The target is a PPOX class F420-dependent oxidoreductase from Actinomycetota.

Target sequence: MTTLSDEQAQLFLGKNFGTVATVRSDGSPHLTVLWLDWDGQNVVLNTAYGRAKPRHLQRDPRVTVTVFPPEDPYRYVSVSGTAELIDEGAAEHIHKLGKKYRGWDEYPLEPGERRVIIKVHAERIDAHGFSR

Starting binder sequence: GEDDEDDEDDERSLVGFFRRLVANVDRIKERIAAAIREDPKGTRGLVMYARMVGVAAYVALLYPELEAEADRLAEEFDRKIRERLR

Predicted complex (target, then binder):
Amino acid sequence: MTTLSDEQAQLFLGKNFGTVATVRSDGSPHLTVLWLDWDGQNVVLNTAYGRAKPRHLQRDPRVTVTVFPPEDPYRYVSVSGTAELIDEGAAEHIHKLGKKYRGWDEYPLEPGERRVIIKVHAERIDAHGFSR
Amino acid sequence: GEDDEDDEDDERSLVGFFRRLVANVDRIKERIAAAIREDPKGTRGLVMYARMVGVAAYVALLYPELEAEADRLAEEFDRKIRERLR
């Protein structure tokens, strides 16, 4: 039900950076910057196990992703909801993102690195700087 | 008035936004912390925080001469926000 307009989704399909907020054990927000994707229905992110985001999200799935283009910081979208961690397809997905953002043929995975997809099930969207 | 209007200022450029953040950092941090305390389940304060982090990240990436300042700004927000939320 809650979803982005085509215009809003373009911010996630473009080469913009997202700021992702997850919840620390003390309840405070932890903010990190990362690459973004949009699958036609949900915001999709990629990270690796052993980092803070998967650890936070496994305990508390609340997540907020905020994006704006560097050319206009007043035109932004923020998607808040719950994260689903998905192992299947995560390596293929980070290769897709590496090609999108850096032009790499192949993302330089480190030995033993386990990628994970973060799918955001939107519950709230805040958007500014869009007509209508 | 209340100046989340930095968001709607004539200085719509990335660097312009960044300069206003630097000039007003203490005020903005307090507003973010207050917004989070007053509505901890709402998103207004969190979105303000996320936009500041995003601006600092873009500035650090796109303007090497400002990278150190942008990194300091990002660290300052994280430390001070946590202190005020205790």

Every structure and outcome here is a computed prediction, with nothing measured in a lab.

## Candidate 1: R12→H

R12, in the binder's first helix, forms a salt bridge with target D72 and rests against target Y74. With R12→H, the predicted hold on the target is neither tighter nor looser. Histidine keeps the Y74 contact but loses the salt bridge, while binder R20 gains a hydrogen bond to Y74. The charge pair seems dispensable, or the new bond may offset its loss. The starting design remains the parent sequence.

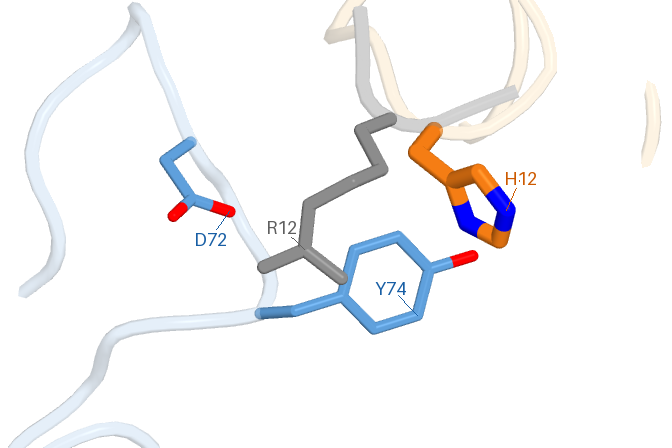
R12→H beside target D72 and Y74, with the old side chain gray, the new one orange and target residues blue. These views use one predicted model apiece and draw its polar contacts as dashes; the discussion ignores those that don't recur across predictions.

## Candidate 2: D9→R and Y58→R

Binder D9, in helix 1, has no lasting target contact. Y58, in helix 3, lies against target F17, F68 and P70 and hydrogen bonds to the backbones of the first two. Together, D9→R and Y58→R greatly weaken predicted binding. No reliable bound arrangement emerges, and neither substitution is kept. Putting a charge among those target rings is the likelier cause, though the two changes are not separated.

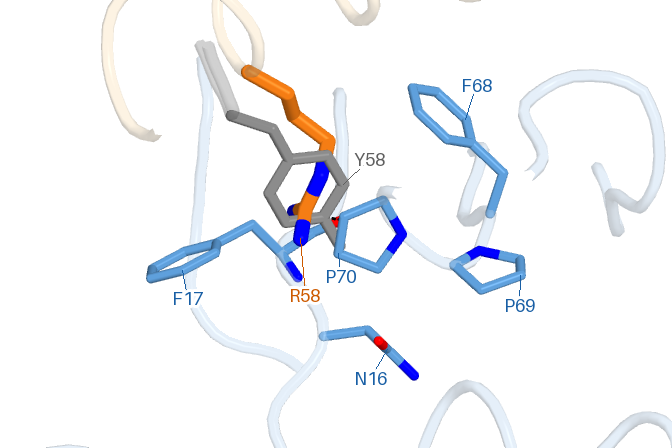
Y58→R with target N16, F17, F68, P69 and P70.

## Candidate 3: F17→Y and Y58→F

F17→Y adds a hydroxyl to the binder's own F17, which sits in helix 2 against target P73 and Y74. Y58→F removes one from the ring that bonds to the target backbone. This candidate is predicted to be a far worse binder than the parent sequence and is dropped. Its placement on the target is uncertain. Phenylalanine cannot make Y58's side-chain hydrogen bonds, which may explain the loss, but the added hydroxyl could also contribute.

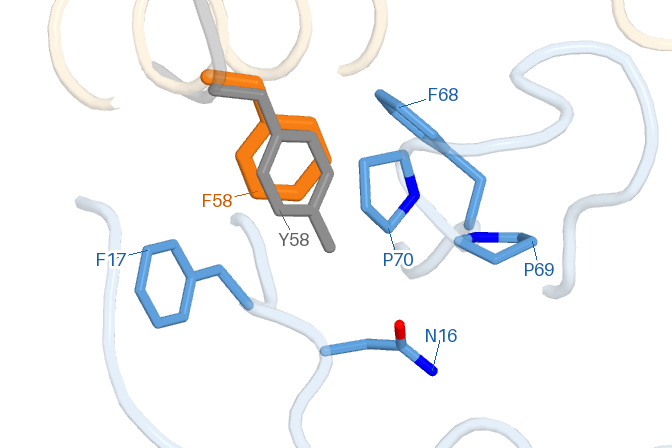
Y58→F, overlaid on the parent sequence's pose, with target N16, F17, F68, P69 and P70.

## Candidate 4: E11→S and L14→F

Binder E11, in helix 1, only grazes target Y74, and L14, in helix 2, brushes target P70 and P73. E11→S with L14→F pushes predicted binding sharply downward. The binder finds no well-defined position, and both substitutions are discarded. Such light original contacts do not explain so large a loss, though a rigid phenyl ring might crowd the target loop.

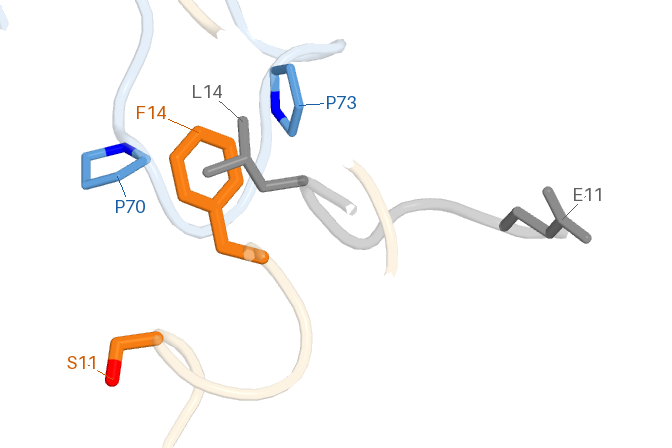
L14→F and E11→S with target P70 and P73.

## Candidate 5: A50→I and Y58→L

Binder A50, in helix 3, touches target T19 and T66 and makes a backbone hydrogen bond to T19. Y58 meets target F17, F68 and P70. With A50→I and Y58→L, computed affinity falls far below that of the parent sequence, which stays in place.

I50 reaches target A21 and T64 as well but loses the hydrogen bond. L58 retains target F17 and F68, without P70 or either hydrogen bond. Elsewhere, binder L14 gains packing and a backbone hydrogen bond with target P70, binder R12 leaves target Y74, and binder L46 leaves target A21 and T64. The new contacts probably cannot repay the bonds lost at the two substituted positions.

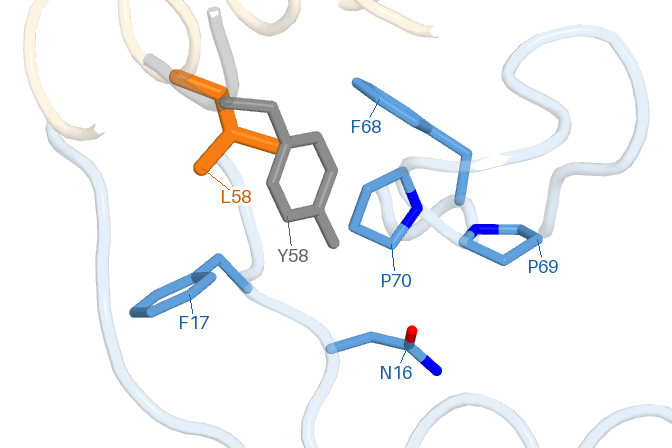
Y58→L with target N16, F17, F68, P69 and P70.

## Candidate 6: R51→K

Binder R51, in helix 3, lies along target Y76 and hydrogen bonds to the backbone of target P73. R51→K leaves the modelled hold looser and is not kept. Lysine still touches Y76 but misses the bond. Binder L14, R20 and V55 gain contacts with target P70, Y74 and P73, respectively. Binder R12 and V47 lose their packing against target Y74 and S78, and binder T43 loses its bond to target R124. Since the charge is unchanged, arginine's reach and bonding geometry probably matter.

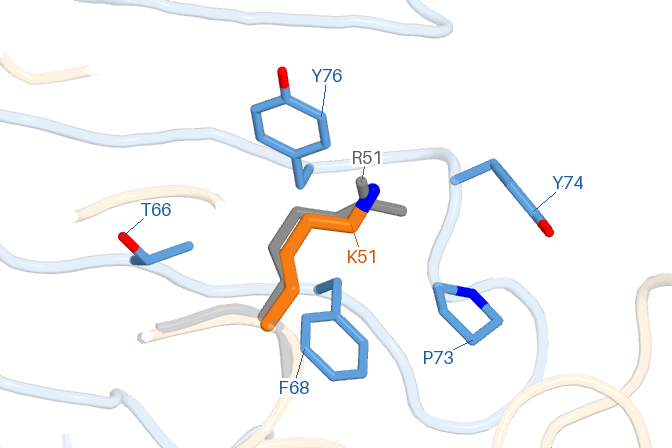
R51→K with target T66, F68, P73, Y74 and Y76.

## Candidate 7: R12→W

R12→W puts a large aromatic group where the binder's arginine pairs with target D72 and touches target Y74. The predicted effect is a looser hold, so R12 stays. As with histidine, the Y74 contact survives, the salt bridge goes, and binder R20 bonds to Y74. The contacts therefore do not explain why the two differ; tryptophan's bulk may be harder to accommodate.

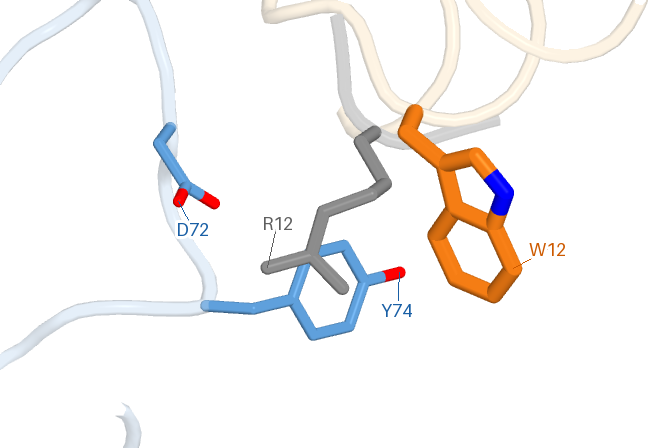
R12→W with target D72 and Y74.

## Candidate 8: E8→N and F17→L

Binder E8, in helix 1, has no persistent target partner, while binder F17 leans on target P73 and Y74. E8→N with F17→L leaves predicted binding essentially unchanged, and the parent sequence stands. Leucine keeps both contacts, binder R20 bonds to target Y74, and binder L62 meets target P70. Position 17 appears to need nonpolar surface more than an aromatic ring.

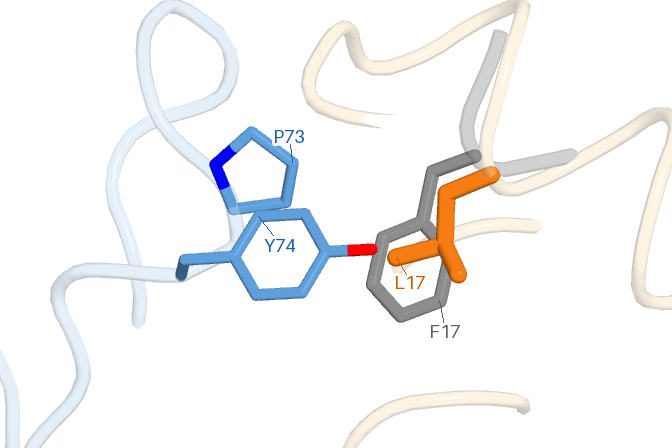
Binder F17→L with target P73 and Y74.

## Candidate 9: Y49→F and Y58→K

In binder helix 3, Y49 covers target P29 and L31, and Y58 bonds to the backbones of target F17 and F68. The candidate with Y49→F and Y58→K is modelled as a much worse binder than the parent sequence and is set aside. It cannot be placed reliably on the target. Position 49 keeps its ring, so suspicion falls mainly on lysine, which gives up Y58's ring and brings charge to a nonpolar patch.

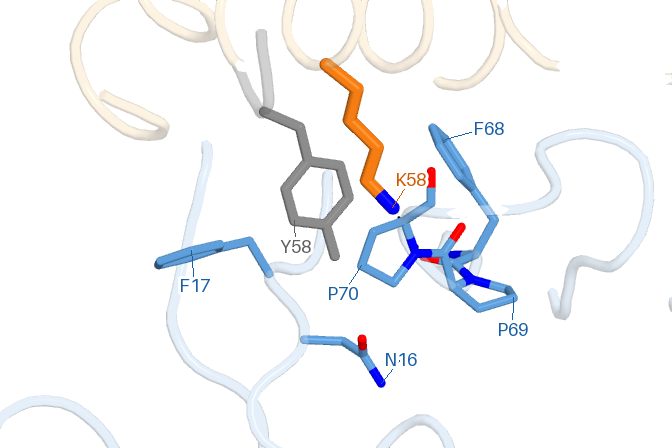
Y58→K with target N16, F17, F68, P69 and P70.

## Candidate 10: A56→V

Binder A56 lies in helix 3 without any sustained target contact. A56→V pushes predicted binding upward and joins the parent sequence. Valine makes no lasting contact either, and binder L46 loses touch with target A21 and T64, so the contacts do not account for the gain. The larger side chain may improve packing within the binder and steady the helix that faces the target.

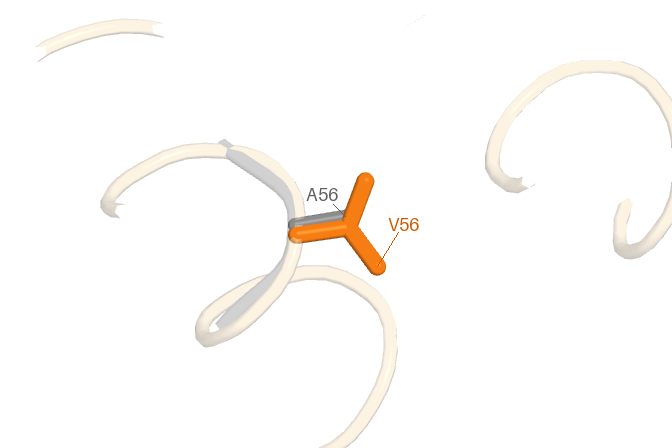
A56→V, with no target residue near enough to draw.

## Candidate 11: V47→L and A50→L

V47→L and A50→L enlarge two neighbours on binder helix 3. V47 touches target Y76 and S78, while A50 sits against target T19 and T66. Expected affinity falls steeply relative to the parent sequence, and neither is retained. No dependable complex is predicted. Longer side chains may prop the helix away from the target's strands, which would also fit the A50→I candidate, though neither case isolates position 50.

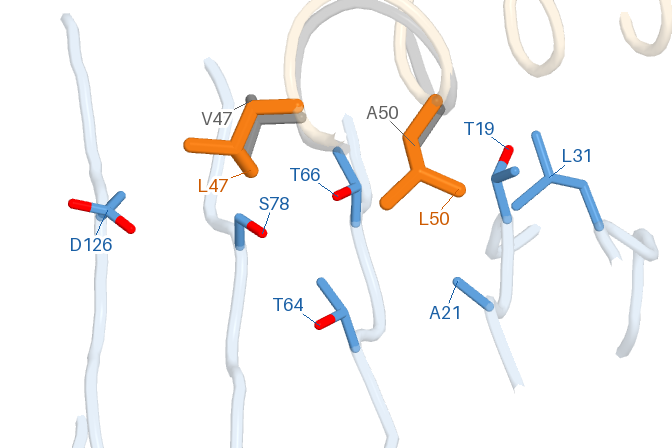
A50→L and V47→L with target T19, A21, L31, T64, T66, S78 and D126.

## Candidate 12: D9→R and K29→M

Neither binder D9, in helix 1, nor binder K29, in helix 2, consistently touches the target. D9→R with K29→M leaves the predicted hold tighter, and both enter the parent sequence alongside V56.

The new residues also lack lasting target contacts, but binder A57 settles against target V33 and binder R82 gains a salt bridge with target D26. The benefit is probably indirect: arginine could ease repulsion in the very acidic first helix, or methionine could improve internal packing. Neither can be credited alone. Tolerance of R9 here also points to Y58→R as the problem in candidate 2.

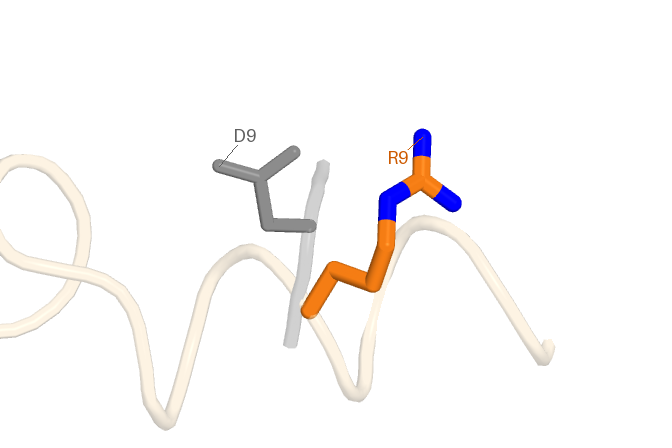
D9→R, with no target residue close enough to show.

## Candidate 13: L85→R

Binder L85, in helix 4, rests on target P29. The computed effect of L85→R is a looser hold, so leucine stays. Arginine leaves P29 for target D26, and binder R82 loses its salt bridge there. Binder L62 also loses target P70, while binder T43 gains packing against target R124. The substitution seems to sacrifice a nonpolar contact only to compete for a partner already in use.

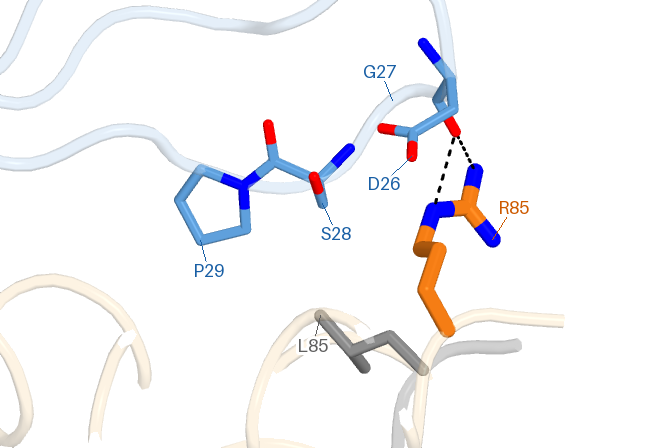
L85→R with target D26, G27, S28 and P29.

## Candidate 14: D78→W

Binder D78, in helix 4, forms a salt bridge with target R24. D78→W weakens predicted binding and is not carried forward. Tryptophan lies against R24 without pairing with its charge, and binder R82 loses its packing there. The aspartate probably both holds the target arginine and makes the nearby positive charge of R82 easier to tolerate.

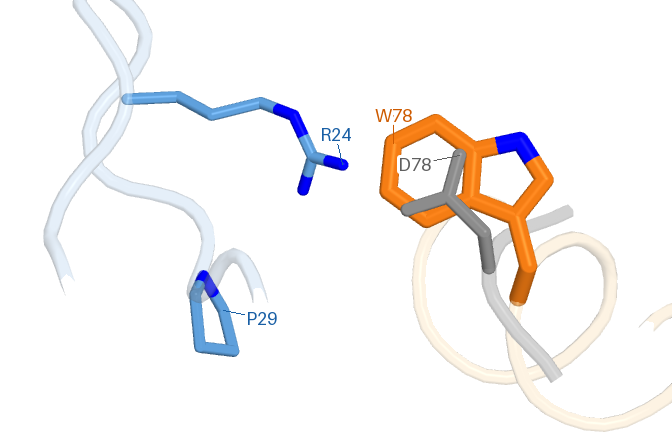
D78→W with target R24 and P29.

## Candidate 15: T43→R

Binder T43, early in helix 3, hydrogen bonds to target R124 and D126. The T43→R candidate is expected to be a worse binder than the parent sequence, which is retained. Arginine loses both bonds and touches target S80 instead, and binder L62 parts from target P70. It is probably too long to take threonine's place, and R124 may repel it.

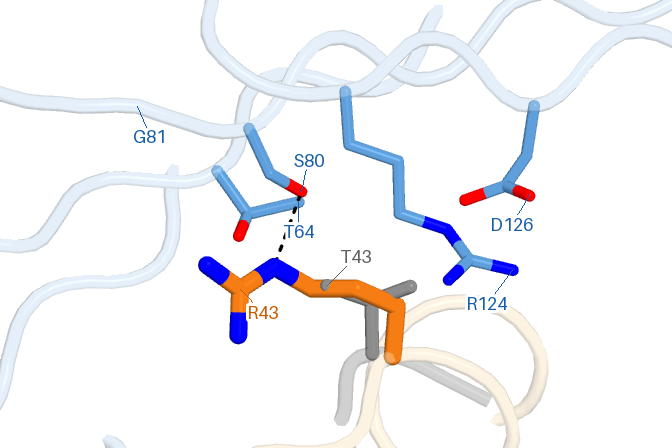
T43→R with target T64, S80, G81, R124 and D126.

## Candidate 16: A50→G and V53→F

On binder helix 3, A50 touches target T19 and T66, and V53 touches target T19 and L31. With A50→G and V53→F, predicted affinity stays about level, and the parent sequence is kept.

Glycine preserves the backbone bond to T19 but loses alanine's packing, while phenylalanine adds target T32 and V33. Binder I36, P40 and T43 gain contacts with target P29, R62 and S80, respectively. Binder V47 and A57 lose target Y76 and V33, and binder R51 loses its bond to target P73. Gains and losses plausibly cancel.

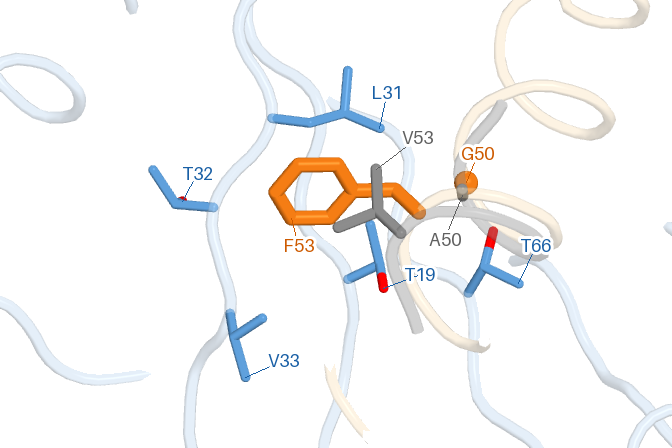
V53→F and A50→G with target T19, L31, T32, V33 and T66.

## The resulting design

The best design is candidate 12, carrying D9→R, K29→M and A56→V. It is predicted to bind far better than the starting design, and its interface is modelled with confidence.

Final sequence: GEDDEDDERDERSLVGFFRRLVANVDRIMERIAAAIREDPKGTRGLVMYARMVGVVAYVALLYPELEAEADRLAEEFDRKIRERLR

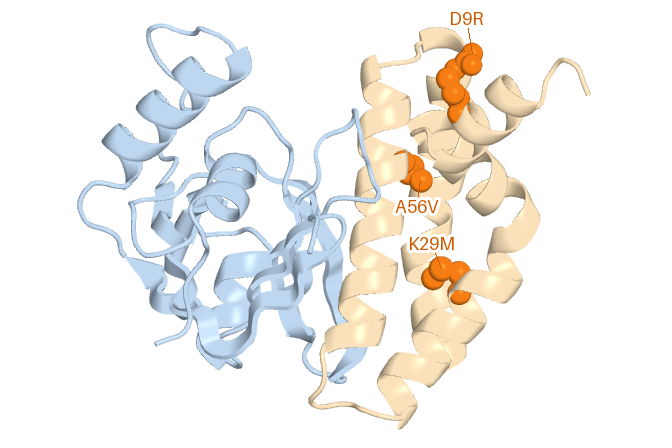
The whole final complex, with the target pale blue, the binder pale orange and side chains that differ from the start as orange spheres.

## What the predictions favor

The predictions favor a binder whose helix 3 lies close along the target's strands. That helix offers a short polar T43 to target R124 and D126, compact residues at 47 and 50, and nonpolar surface at 49, 53 and 57 for target P29, L31 and V33. Arginine suits position 51, where it reaches the backbone of target P73. Tyrosine appears to suit 58, combining ring packing with bonds to the backbones of target F17 and F68. Every candidate replacing it fares far worse, although each carries a second substitution.

On the flanks, the predictions favor acidic D78 opposite target R24, nonpolar L85 on target P29, and R82 left free to pair with target D26. Binder position 12 tolerates histidine, and 17 tolerates leucine. The predicted gains all come from positions without lasting target contacts, which suggests refining the supporting structure while preserving the binding face. The binder changes to avoid are arginine at 43 or 85, lysine at 51 and tryptophan at 12 or 78. Paired substitutions also argue against replacing Y58, enlarging 47 and 50, or combining E11→S with L14→F.